Designing a minibinder against an Hsp20/alpha crystallin family protein

The target is an Hsp20/alpha crystallin family protein from the TACK group.

Target sequence: MFRGVKGVSERRRKSIFEIFEEFLGHVDKVFEELVGVTPFETPLCDISKRELKPLVHISETEDEVVVTIDLPYVRKEDIKLSANENMLKVEAPARQRIKLRRWGPYQREVEFECFRRTITLPTLVDPEGAKARFKDGILQVFLPKKIYGYKIAVE

Starting binder sequence: QSIIFEKLLKLAEGLVKLLERFVEKLEESDDDDGELIEILKEFLKKFKKALKEVREDADNSEDDRVKLYIFLHEFFDAIIQIKQ

Predicted complex (target, then binder):
Amino acid sequence: MFRGVKGVSERRRKSIFEIFEEFLGHVDKVFEELVGVTPFETPLCDISKRELKPLVHISETEDEVVVTIDLPYVRKEDIKLSANENMLKVEAPARQRIKLRRWGPYQREVEFECFRRTITLPTLVDPEGAKARFKDGILQVFLPKKIYGYKIAVE
Amino acid sequence: QSIIFEKLLKLAEGLVKLLERFVEKLEESDDDDGELIEILKEFLKKFKKALKEVREDADNSEDDRVKLYIFLHEFFDAIIQIKQ
């Protein structure tokens, strides 16, 4: 019971930091596979501005980029949505405040009043052809991919 | 139930399982940080309770999505604080 085995030291090389880093890597992988973003690289909220980043799912068809944005407690008429060729920006006040509890000894509640997020698109799109629909707190934005080589009219 | 709600729920369940495994590895480690382990067990208990409540309330997808959204943000806030 008291005798050590020389080969056992290999199992005891992992530190708490290595175990924690492996855990973070697994969390990133699960989140990316299911949601399409890596939350540890980008803060999910801005407490000073009382803003939340909405959850986003991006998919592509041959002709379109489809961005699905979760905006619970948002009214359709309050959504501000804009795009350029490579970015989509959404802003929307929530009709109900969303309360989060901060981790730590002072477990204070913080309130968020709106959603705001700028989304980098996976390919270039034509914002003039964009369409959006909103139902049950979910915004879908349909962005046609940019067509290379427009025909030029000759007058 | 929306596709986003099912994804959120699956994500929350996966995160709880990962946290459970992380705590188990810390308890088996020669590096003893009893304070960290106790804090993580409190989070695990809180997150399991919140997840159970969401599962039992199947009728309101918007409110249930907000509960999961709050869960995810509180989870990541806690992890970021521990990372520091």

All structures and binding effects here are model predictions, and experiments might show something different.

1. The first mutant changes the binder with I4V in helix 1 and F76A in helix 3, and the modelled interface is about as good as before. V4 keeps target D70 and I138 but falls short of T68. F76 lies among target V27, F31, P39, F40 and L44, whereas alanine reaches only P39. The large ring therefore seems dispensable, despite its reach. The starting design remains the running best.

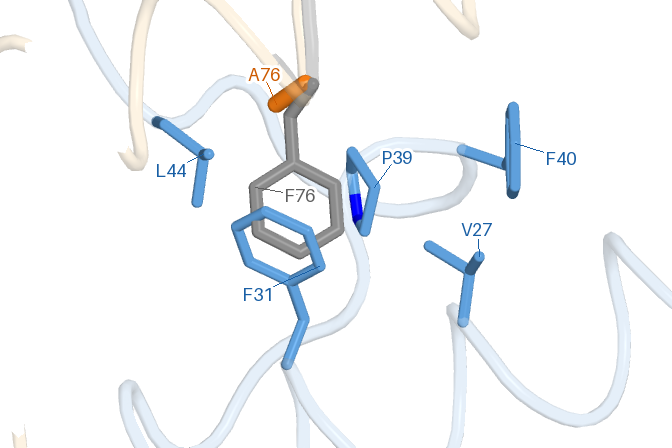
F76A beside target V27, F31, P39, F40 and L44, with the old side chain gray, the new one orange and target residues blue. Each close-up shows one of several predicted models, with close polar atoms joined by dashes; some don't hold up in repeat predictions, and the text doesn't count them.

2. Pairing L18N in helix 1 with A78Q in helix 3 gives a predicted loss. Leucine rests against target F23, H26 and V27, while asparagine retains only F23. Q78 stays beside target W103 and adds a hydrogen bond to its backbone. That bond plausibly fails to repay the cost of putting a polar amide on a largely hydrophobic surface. Neither change is kept.

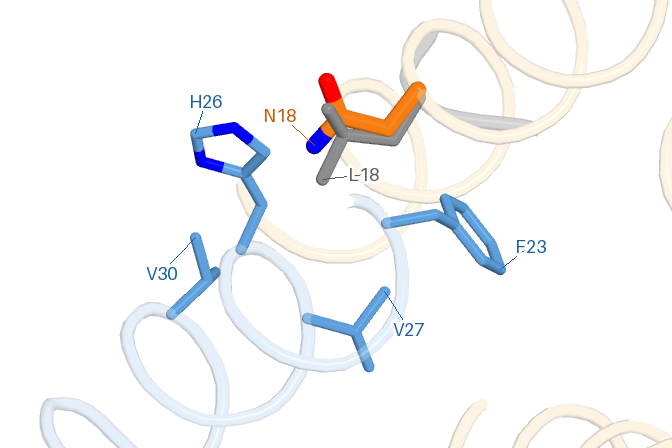
L18N with target F23, H26, V27 and V30.

3. With I79V and Q81S, both in helix 3, the modelled interface holds level. The shorter V79 keeps target F23 but gives up F20 and F40, and binder H73 loses target L52. S81 still touches target W103 and now hydrogen-bonds to its backbone. The effects may offset each other, or each may be small. The running best stands.

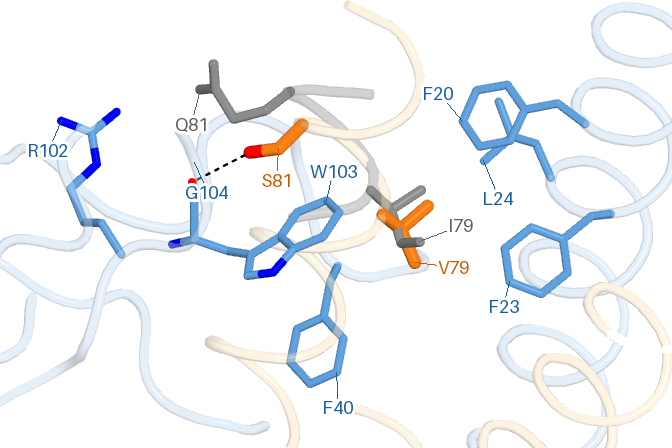
I79V and Q81S with target F20, F23, F40 and W103.

4. D31W, in the loop after helix 1, and R65Y, in helix 3, bring a large predicted loss. Before the changes, D31 touches target I16 and hydrogen-bonds to its backbone, while R65 forms a salt bridge with target D70 and a hydrogen bond to the backbone of D136. The mutant cannot be placed reliably on the target, so its contacts offer no explanation. Tyrosine cannot supply the salt bridge, but either aromatic ring could be responsible, and both are discarded.

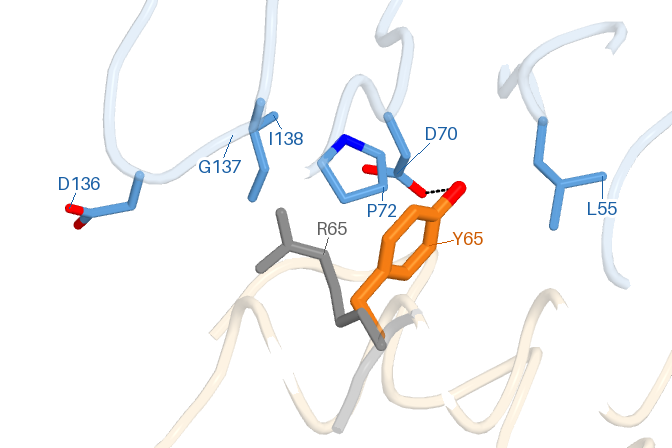
R65Y with target D70, P72, D136 and I138.

5. The modelled interface deteriorates when F43V in helix 2 joins R65K. Lysine preserves the salt bridge to target D70 but lacks arginine's hydrogen bond to the D136 backbone. V43 and binder K46 gain contact with target W103, while binder I4 loses target I138. Charge alone may be insufficient at position 65, where arginine's branched tip can serve several acceptors, although F43V could also contribute. The pair is dropped.

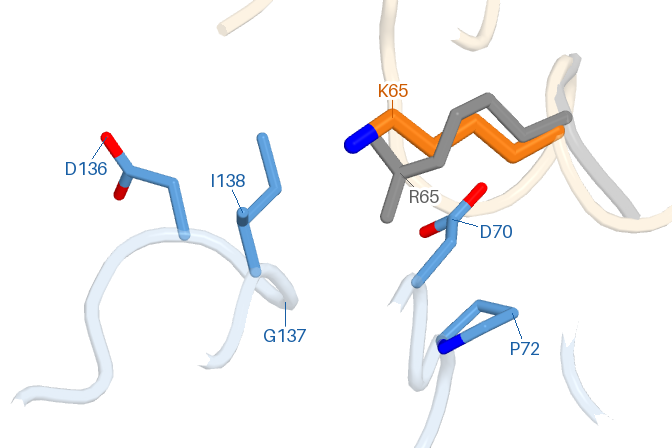
R65K with target D70, D136 and I138.

6. The next mutant, I4L with Y69K in helix 3, shows a predicted loss. L4 extends its predecessor's contacts to target H57 and I69. The binder's Y69 ring, however, lies against target L52, P54, L55 and F115, and lysine keeps only the hydrogen bond to the K53 backbone. Stripping the ring from this nonpolar patch is the likelier cause. The starting design is still the running best.

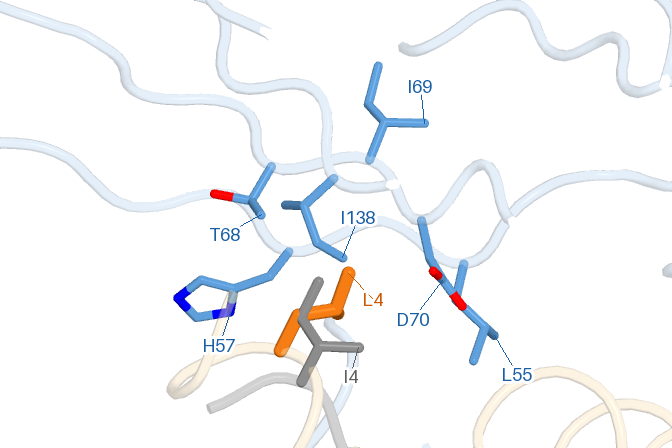
I4L with target H57, T68, I69, D70 and I138.

7. L72F and Q81H, both in helix 3, yield no clear predicted gain or loss. L72 only grazes target F31 and L55, and phenylalanine settles against L55. Histidine touches target W103 much as glutamine does. Meanwhile, binder I4 loses target D70 and binder I79 loses target F40. Position 81 appears tolerant of different polar side chains, but neither change is carried forward.

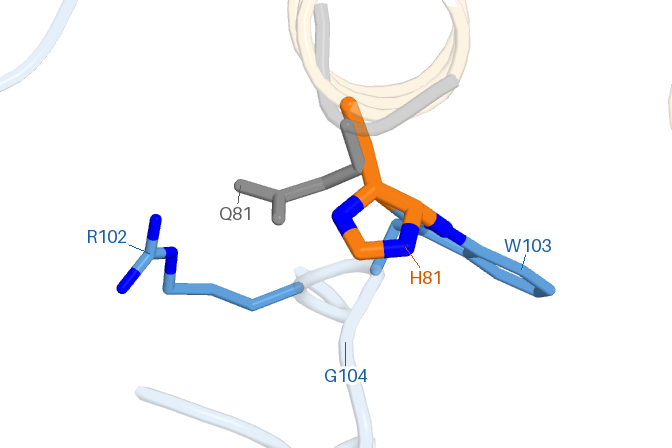
Q81H with target R102, W103 and G104.

8. With L8Y in helix 1 and I82L near the end of helix 3, the modelled interface improves. L8 meets only target L55. Tyrosine also reaches V35 and V56 and hydrogen-bonds to the V56 backbone, which suggests that a ring with a polar tip suits this mixed surface. L82 keeps target F20 but lets go of W103. The contacts point toward Y8, though the pair shares the credit. This mutant becomes the running best.

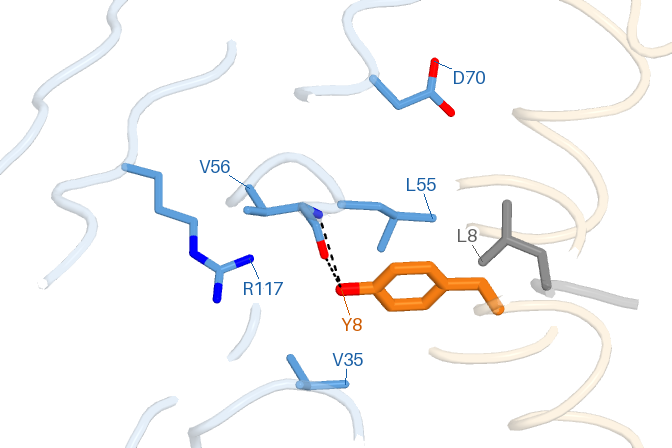
L8Y with target V35, L55 and V56.

9. Combining K7E and L19R in helix 1 produces a large predicted loss. K7 touches target L34 and H57 and donates hydrogen bonds to the backbone of L34 and V56. Glutamate cannot donate those bonds and keeps only H57. L19 contacts target F23, whereas arginine finds no lasting partner. Lost hydrogen bonding and lost hydrophobic contact may both matter, and the running best keeps K7 and L19.

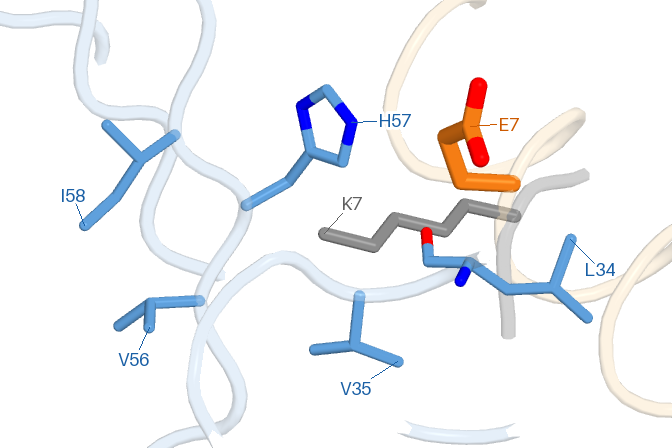
K7E with target L34, V56 and H57.

10. E62H and the reversion L82I, both in helix 3, leave the modelled interface essentially unchanged. Histidine maintains the contacts with target P72 and Y73, including the Y73 backbone hydrogen bond, and trades the salt bridge to R95 for a bond to the D136 backbone. I82 regains target W103. The result fits the idea that Y8 matters more than L82, though E62H prevents a clean comparison. Neither change is adopted.

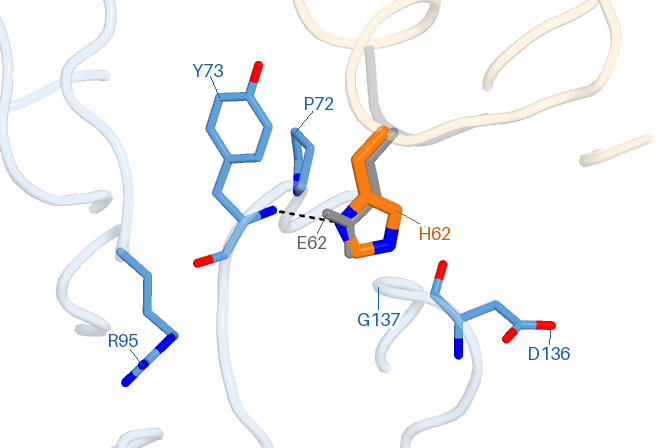
E62H with target P72, Y73, R95 and D136.

11. A predicted gain follows K10L in helix 1 together with F76V. K10 has no persistent partner, and leucine just brushes target L34. In the running best, F76 touches target P39 and F40; valine touches F31 and P39. Binder L11 also picks up target V35. A compact hydrophobic residue at 76 may let the helices settle better, consistent with the tolerance of alanine there, but its effect is not separated from that of K10L. Both enter the running best.

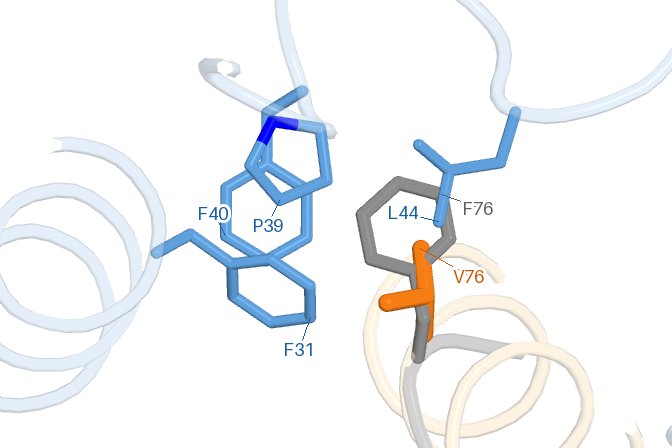
F76V with target F31, P39 and F40.

12. The helix 1 changes L11A and F22M make little difference to the modelled interface. L11 spans target V30, F31, L34 and V35, and alanine retains only L34. Methionine keeps target F20 and F23 but loses I19. Neighbors may compensate, as binder Y8 gains target L34 and binder L15 gains target V30. Both replacements are nonpolar, which may also explain the tolerance. The running best is unaltered.

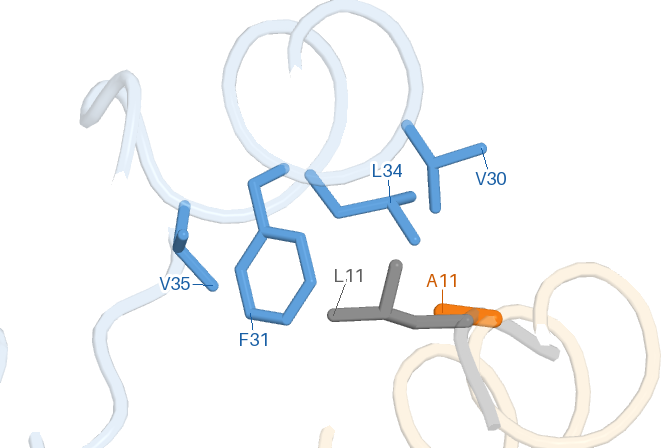
L11A with target V30, F31, L34 and V35.

13. When I4K and L15E are made in helix 1, the modelled interface deteriorates sharply. K4 leaves target V56, T68 and D70 to hydrogen-bond with H57, which binder K7 no longer touches. E15 turns from target V27 and F31 toward H26 and V30, and binder L11 loses V30. Charges at these formerly hydrophobic contacts are probably costly to shield from water, and a new salt bridge from binder K7 to target E33 does not make up the loss. Both changes are rejected.

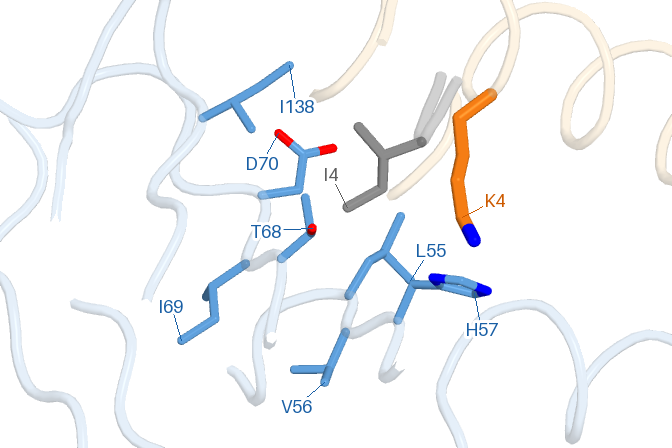
I4K with target V56, H57, T68 and D70.

14. H73I and I80Q, in helix 3, deliver a predicted gain. H73 touches target L44, C45, L52 and L100 and hydrogen-bonds to the L44 backbone, while isoleucine touches only L100. Glutamine keeps position 80 against target F40. Binder L72 gains target F31 and binder E74 gains target L100, but binder Y69 and I70 lose contacts. The contacts do not readily explain the gain, although removing a polar ring from among leucines might help. This mutant is the new running best.

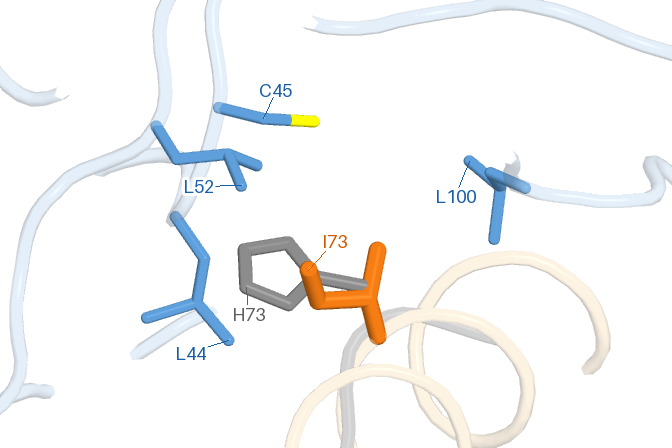
H73I with target L44, C45, L52 and L100.

15. The modelled interface neither improves nor deteriorates appreciably with D31E in the loop and E42K in helix 2. D31 has no stable target contact in the running best, and the longer glutamate reaches target I16. Position 42 stays clear of the target with either charge. The added contact at the edge of the interface seems to count for little, and the pair is set aside.

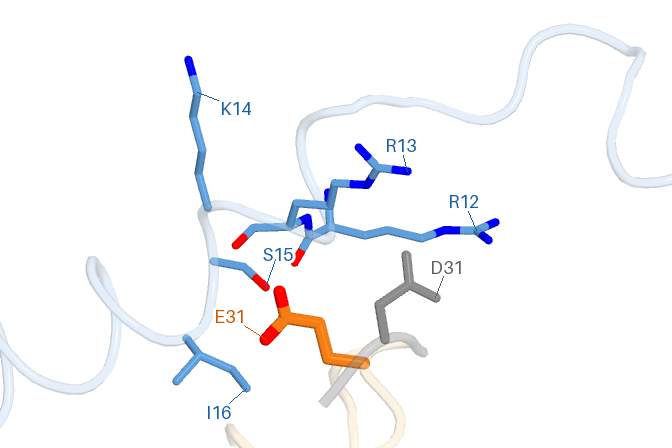
D31E with target K14, S15 and I16.

16. D31E, this time with S2H at the start of helix 1, again leaves predicted binding about the same. Neither serine nor histidine at position 2 engages the target consistently. E31 now touches target S15 and I16 and hydrogen-bonds to the I16 backbone. Such an exposed bond may simply replace one with water. The running best retains S2 and D31.

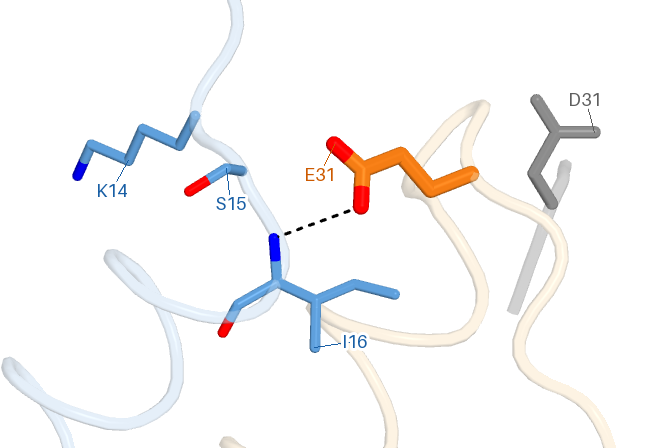
D31E with target S15 and I16.

17. L15K in helix 1 and V66T in helix 3 cause a large predicted loss. The binder shifts on the target, and K15 abandons target V27 and F31 for L24, F40 and a salt bridge with D28. T66 has only marginal contact with target P72 and Y73, against which valine rests, and binder Y8 loses its hydrogen bond to target D70. Both charges at position 15 accompany large losses, which suggests that it needs a hydrophobic residue, though neither is tested alone. The changes are not kept.

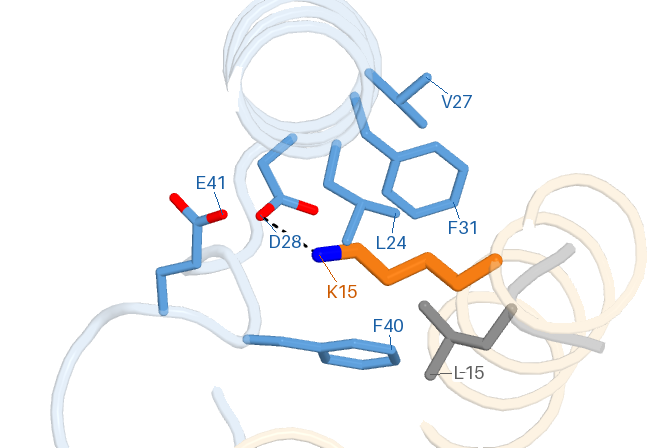
L15K with target L24, V27, D28, F31 and F40.

The best design overall is mutant 14, which carries L8Y, K10L, H73I, F76V, I80Q and I82L. It represents a large predicted gain over the start, and its interface is modelled with confidence.

Final binder sequence: QSIIFEKYLLLAEGLVKLLERFVEKLEESDDDDGELIEILKEFLKKFKKALKEVREDADNSEDDRVKLYIFLIEFVDAIQQLKQ

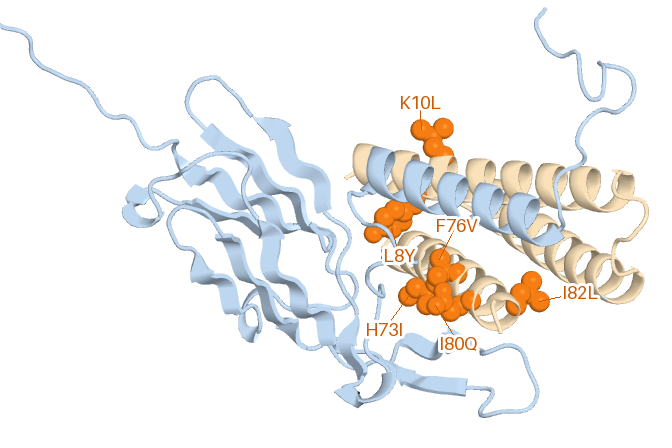
The final complex, with the target pale blue, the binder pale orange and side chains that differ from the start as orange spheres.

The predictions favor a binder that covers the target's hydrophobic helical surface from I16 to V35 with nonpolar side chains. Binder L11, L15, L18, L19 and F22 do this from helix 1, helped by V76 and I79, which also reach target F40. Smaller or more flexible nonpolar residues are tolerated at 11, 22, 76 and 79, whereas mutants with polar or charged residues at 15, 18 or 19 show predicted losses.

Around target L55 and D70, the predictions favor an aliphatic residue at binder position 4, lysine at 7, tyrosines at 8 and 69, and arginine at 65. In the final model, Y8 hydrogen-bonds to target D70, and R65 links D70 with the D136 backbone. Nearby, binder V66 rests against target P72 and Y73, and binder I73 against target L100. Positions 62 and 81 accept other polar residues.

Because the changes come in pairs, these preferences are inferences. They argue against adding charge to hydrophobic contacts, replacing R65 or Y69, and assuming that an extra hydrogen bond or salt bridge will by itself strengthen predicted binding.